Side-chain replacements in a minibinder against a bacterial SixA homolog

The target was a bacterial homolog of the phosphohistidine phosphatase SixA.

Target sequence: MNIFIMRHGEAEVMANSDKARHLTVYGSKQAFLQGQWLKQHLSTLVINSLDRILVSPYVRAQETFHQVNQAFDLELENKFEIWEGITPYGHAHSVIDYLEVLKDEGVKSVLIVSHLPLVGEIVAELYGKRNPISFYPATIAQLLWDGNKSEILMHQASPVIYLK

Starting binder sequence: MTELTEAEAEAFIAFLTEVLRRSGELTEAQIEARAESYRGMSLERLGYLFDIYASDPEREAEMRFLGFSEADIRFIVAGRPFPEFDASRSQ

Predicted complex (target, then binder):
Amino acid sequence: MNIFIMRHGEAEVMANSDKARHLTVYGSKQAFLQGQWLKQHLSTLVINSLDRILVSPYVRAQETFHQVNQAFDLELENKFEIWEGITPYGHAHSVIDYLEVLKDEGVKSVLIVSHLPLVGEIVAELYGKRNPISFYPATIAQLLWDGNKSEILMHQASPVIYLK
Amino acid sequence: MTELTEAEAEAFIAFLTEVLRRSGELTEAQIEARAESYRGMSLERLGYLFDIYASDPEREAEMRFLGFSEADIRFIVAGRPFPEFDASRSQ
């Protein structure tokens, strides 16, 4: 199973609550560019599509996914679900349990749109060692997981964006 | 890599437990189970978890929404081990 783990883009610091914080203009552009990168990257793989997409209910994670979906010309609309298990306070073991269910259902590729610290904890749990990935906003990590062990195949940080 | 003393690890676990409590997403039983999981970790693994927390530049804003003191925010955002965290002072 290819597991793509994405941290949400840069978010506004001012809001009525943490759950309601929106992406910045910069964060939205990060997410769109990373969506473009992911679409191109998938085209180079044998498994060249996403089967399932898990998105945190937090506004900034949903907005990150919406920008990724725009880069996919809305083709991901029927593949995503909102999942409470991947909020910032989610449990990495519960995420792995769900990935086992998806693997048993025949899912070959999954995208997870979530937050620190959880994205780092998921990588550490799947990798079985210290997580070597720095999850800057909109960073995507790719792991290949067989149900017991995983390898980190790559990770892609958002390029620097200059706003005018 | 951050090396934690036992005292720093205890303070960091108290911090993590308080983050979970203030999130409003867990029951007290779930918080206690998570705290026991942290206490079962080696100092090395807690140090890796601390490094994950300290690497997030948005941590400052999130901790303010959770009502943490400026002192606690500064130590985490600066990437330093917690010298001492006391959840009772957060009331």

All structures and binding outcomes here were predicted by computation, with no experimental affinity data behind them.

The first variant of the binder carried E62Q+I73L. In helix 4, E62 lay near the like-charged target D18, while I73 in helix 5 had no steady target contact. Following these replacements, the complex showed greatly improved predicted binding, and the variant became the template, the design on which further replacements were made. Q62 only grazed the target, L73 still made no lasting contact, and binder E58 gained a salt bridge to target R60. Relief of repulsion from D18 was a plausible cause, although neither replacement was tried alone.

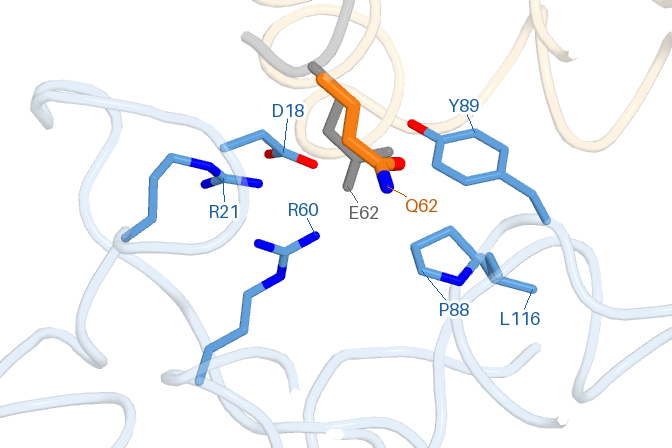
E62Q near target D18, R21, R60 and Y89, with the old side chain in gray, the new one in orange and target residues in blue. Each close-up shows one of several predicted models, with close polar atoms joined by dashes; the text follows the consensus of the predictions, so the two can differ.

S23D+Y48F altered S23 in helix 1, which rested on target Y89, and Y48 in helix 3, which rested on target R130. Modelling suggested far poorer binding, and the template was kept. The variant could not be placed reliably on the target, so no contacts explained the loss. A new charge beside an aromatic ring or the missing tyrosine hydroxyl could each have contributed.

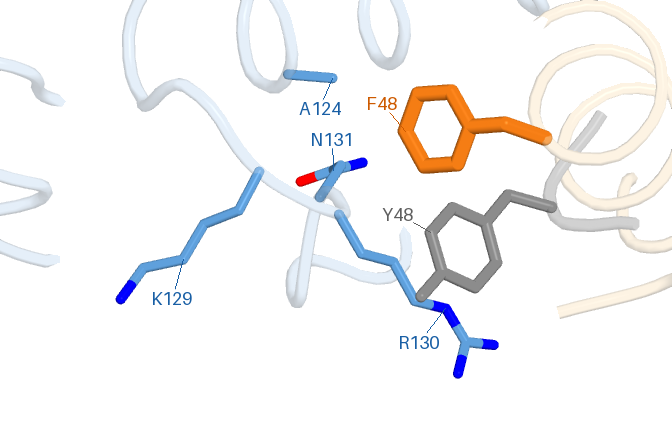
Y48F with target A124, K129, R130 and N131.

In R45M+R59H, the replaced residues were R45 of helix 3, salt-bridged to target E125, and R59 of helix 4, which lay against target L116 and hydrogen-bonded to its backbone. Carrying this pair, the modelled complex appeared about as stable as the template, which stayed in place. H59 preserved both interactions with L116, and M45 settled against target R130. The E125 salt bridge seemed dispensable, at least in this combination.

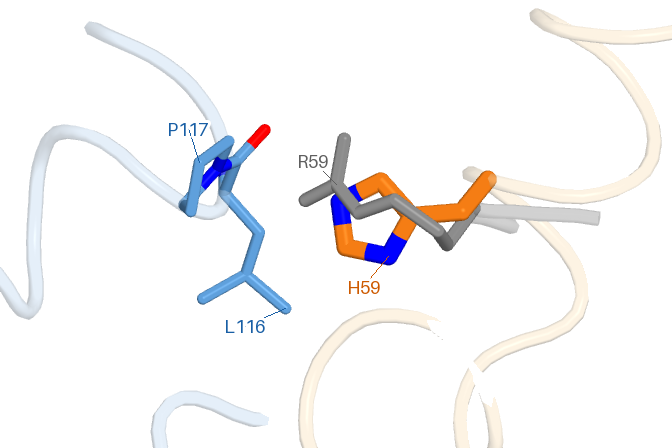
R59H beside target L116 and P117.

E25P replaced a loop glutamate that hydrogen-bonded to target Y58 and T87 and lay against T87 and Y89. Predicted binding went down sharply, and the replacement was discarded. No dependable binding arrangement emerged. Proline lacks a polar side chain and restricts the backbone, so it probably forfeited the hydrogen bonds and may have distorted the loop.

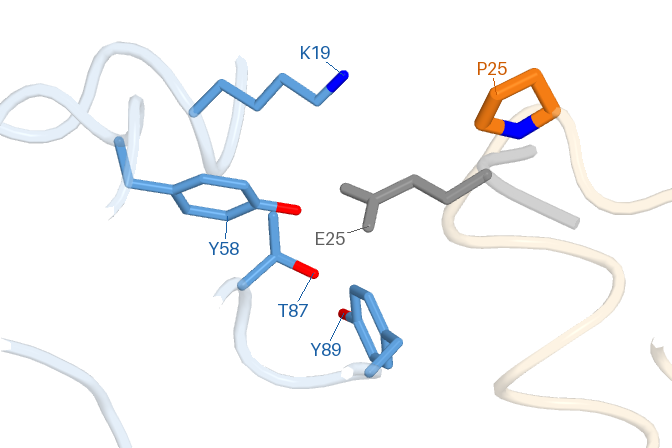
E25P, laid onto the earlier design's pose, with target K19, Y58, T87 and Y89.

M1W+V19F changed the N-terminal M1, in contact with target R130, and V19 of helix 1, in contact with target Y89. After these replacements, the binder showed a loss in predicted affinity, and the template was unchanged. Both new rings kept the old partners, but binder E58 lost its salt bridge to target R60 and binder R59 left target L116. The added bulk may have shifted the binder at the expense of helix 4.

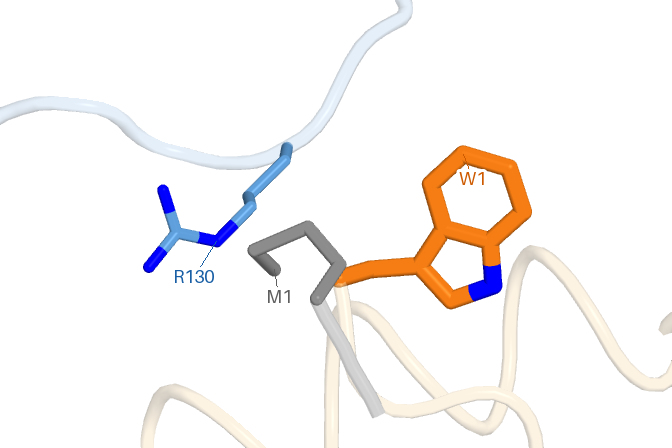
M1W beside target R130, with the old binder laid onto the new pose.

A61I concerned an alanine in helix 4 that only just reached target V13. Following this replacement, the complex showed much improved predicted binding, and the variant became the template. I61 packed against both V13 and target R21. The larger, branched side chain probably buried nonpolar surface that a methyl group had left uncovered.

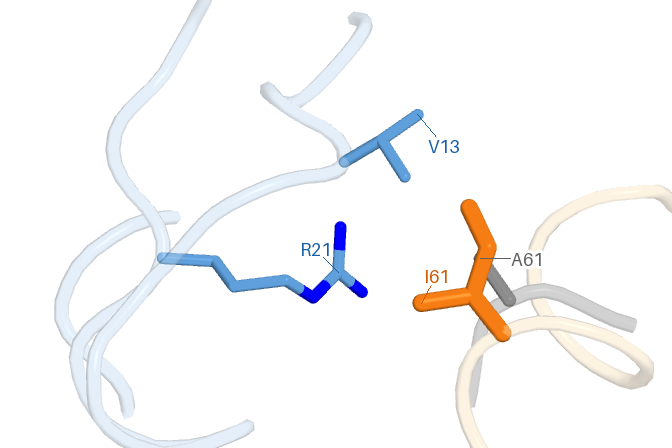
A61I with target V13 and R21.

F65A shortened a helix 4 residue whose ring lay across target A15, S17, D18 and R21. The calculation suggested far poorer binding, so F65 was retained. A65 kept only a marginal contact with D18, and some helix 3 contacts also disappeared. A side chain large enough to cover this target loop appeared to be important.

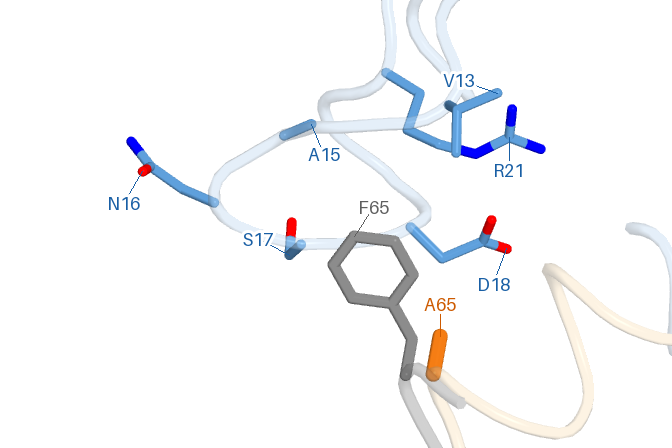
F65A with target V13, A15, N16, S17, D18 and R21.

E58L+L66M also fell in helix 4, where E58 touched target H8 and formed salt bridges to target R21 and R60, and L66 lay on target Y89. Carrying these replacements, the modelled complex appeared far less stable than the template, and they were dropped. M66 still reached Y89, whereas L58 held no steady contact. Removing the acid that paired with the arginines was the likelier cause, although it was not tested separately.

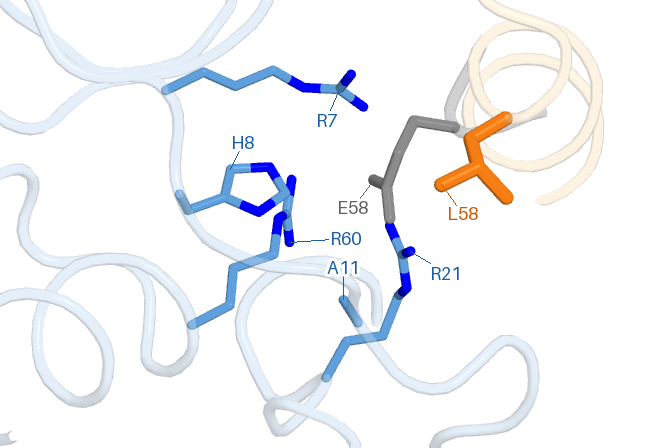
E58L with target R7, H8, A11, R21 and R60.

E25N returned to the loop glutamate, which in this template formed a salt bridge to target K19 besides its contacts with target Y58, T87 and Y89. Predicted binding went down, and E25 was kept. N25 merely brushed K19 and made neither hydrogen bond. Together with the proline result, this suggested that the site needed the reach of glutamate, its charge, or both.

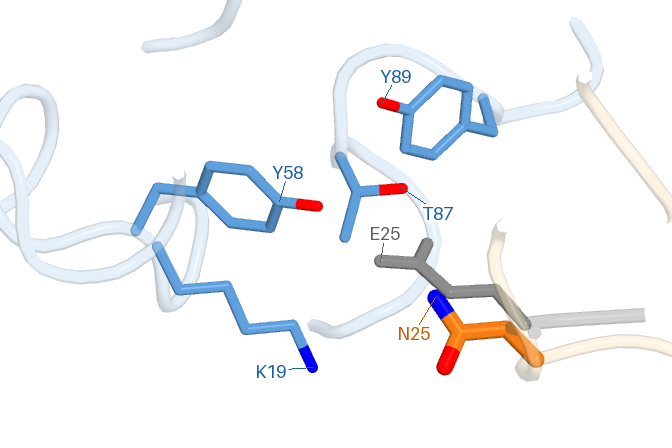
E25N with target K19, Y58, T87 and Y89.

R59I replaced the arginine that packed on target L116 and hydrogen-bonded to its backbone, and that here also lay near the like-charged target R7. After this replacement, the binder showed a gain in predicted affinity, and the variant became the template. I59 gave up the hydrogen bond but stayed against L116, while binder Y53 and D56 gained contacts with target P117 and L116, respectively. A compact aliphatic group probably suited this nonpolar patch. Charge removal may have helped, although the mostly neutral histidine had brought no gain alongside R45M.

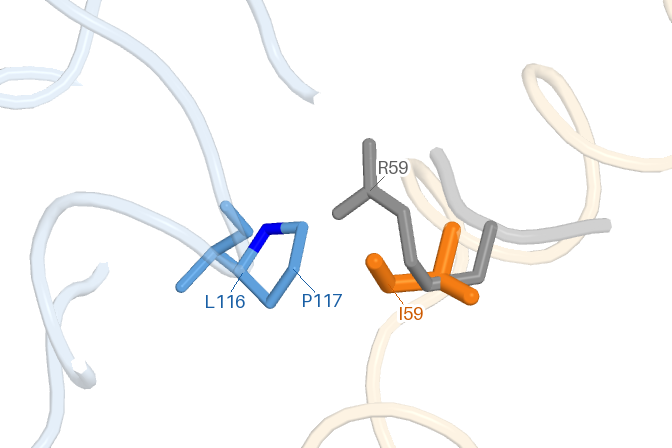
R59I beside target L116 and P117.

I61F exchanged the isoleucine lying against target V13 and R21 for an aromatic residue. Following this replacement, the complex showed essentially unchanged predicted binding, and I61 remained in the template. F61 touched V13 but no longer R21. Covering V13 with a sizeable hydrophobic group thus seemed to matter more than the shape of that group.

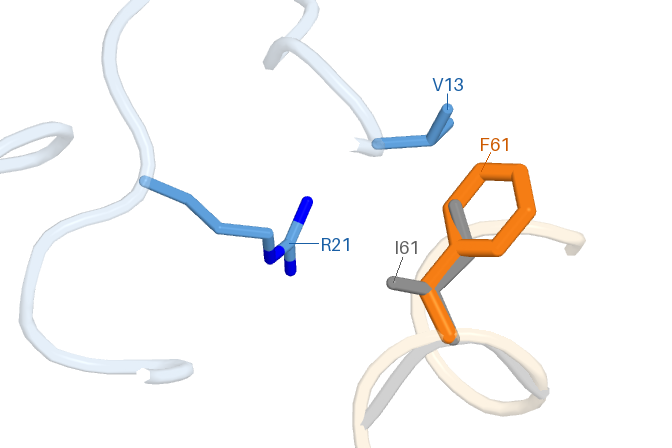
I61F with target V13 and R21.

I59F+Q62E altered I59, which lay on target L116, and Q62, which by then touched target P88 and hydrogen-bonded to target R60 and the L116 backbone. Modelling suggested far poorer binding, and neither replacement was adopted. F59 had no lasting contact with the target. E62 formed salt bridges to target R21 and R60, but lost the backbone hydrogen bond and pressed against the acidic D18. A poorly fitting ring, renewed repulsion or both could have outweighed the new charge pairs.

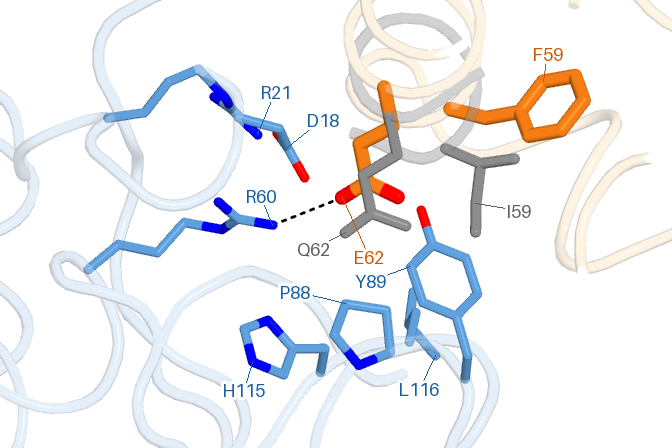
Q62E and I59F with target D18, R21, R60, P88, H115 and L116.

Y38A removed a ring from helix 2 that made only glancing contact with target E121. Carrying this replacement, the modelled complex appeared about as stable as the template, which was kept. A38 made no steady target contact, consistent with a position that contributed little to the interface.

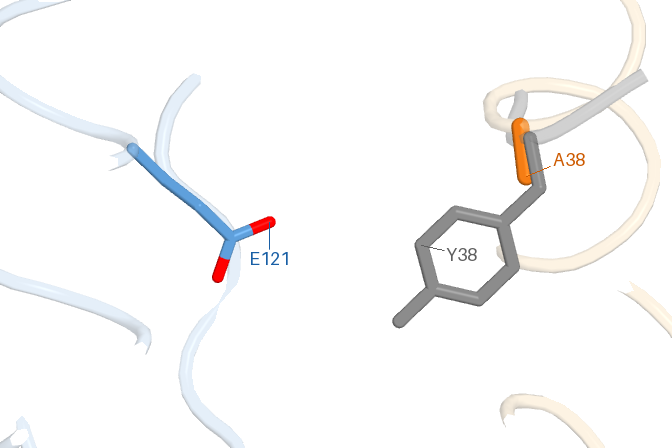
Y38A near target E121.

F65H put a more polar ring in place of the phenylalanine covering target A15, S17, D18 and R21. Predicted binding stayed about level, and the template kept F65. H65 still packed on D18 and R21 and added hydrogen bonds to the backbone of target V13 and D18. Unlike alanine, histidine apparently offered enough bulk and polar contact to stand in for the phenyl ring.

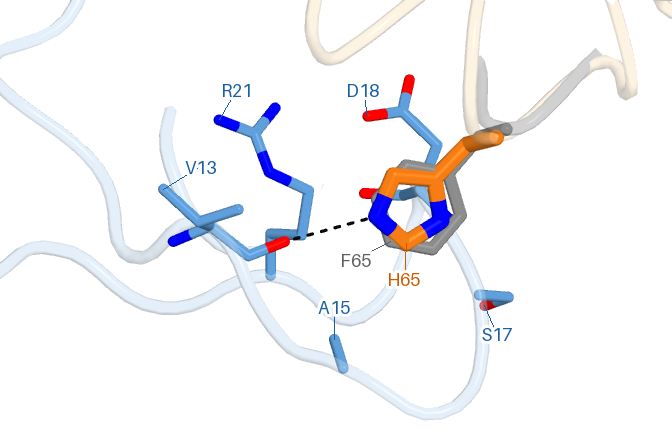
F65H with target V13, A15, S17, D18 and R21.

Q62E+F65A replaced both the glutamine bonded to target R60 and the L116 backbone and the ring spanning target A15, S17, D18 and R21. After these replacements, the binder showed a loss in predicted affinity, and the template stood. E62 again paired with R21 and R60 while lying near D18, and A65 scarcely reached the target. The loss was milder than for F65A alone on an earlier template, so the missing ring could have accounted for it and the effect of Q62E remained unresolved.

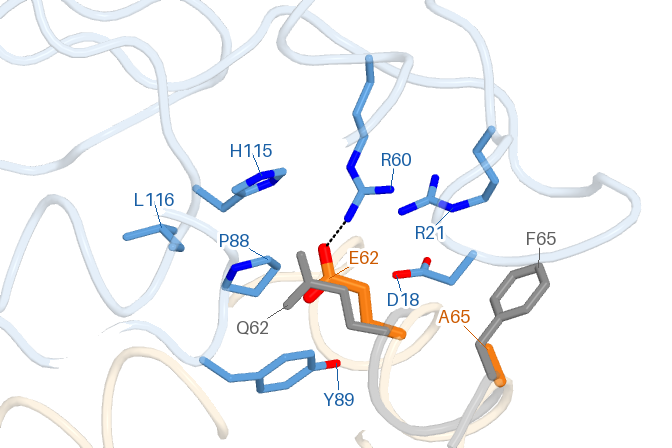
Q62E and F65A with target D18, R21, R60, P88, H115 and L116.

The best design overall carried R59I+A61I+E62Q+I73L. It was predicted to bind far better than the starting binder, with a confidently modelled interface.

Final binder sequence: MTELTEAEAEAFIAFLTEVLRRSGELTEAQIEARAESYRGMSLERLGYLFDIYASDPEIEIQMRFLGFSEADLRFIVAGRPFPEFDASRSQ

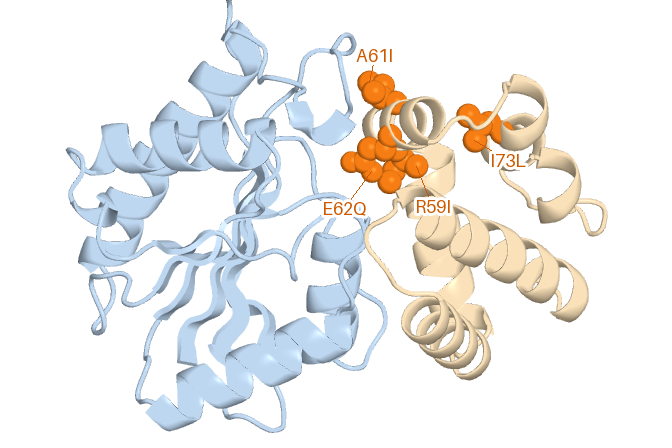
The final complex, with the target in pale blue, the binder in pale orange and side chains differing from the start as orange spheres.

For this target, the predictions favored an interface built around binder helix 4. Position 61 called for a sizeable hydrophobic residue over target V13, position 65 for a ring such as phenylalanine or histidine against target D18 and R21, and position 59 for isoleucine on target L116. On evidence from paired replacements only, they also favored glutamate at 58, facing target R21 and R60, and neutral glutamine at 62, near D18. Outside this helix, E25 was preferred for its hydrogen bonds to target Y58 and T87. Binder helix 1 on target Y89, R34 on target H91 and helix 3 along target L116, P117 and N131 completed the main contacts, while positions 38 and 45 appeared tolerant. The predictions argued against alanine at 61 or 65 and against proline or asparagine at 25, and also against the pairs S23D+Y48F, M1W+V19F, E58L+L66M and I59F+Q62E, whose members could not be blamed individually.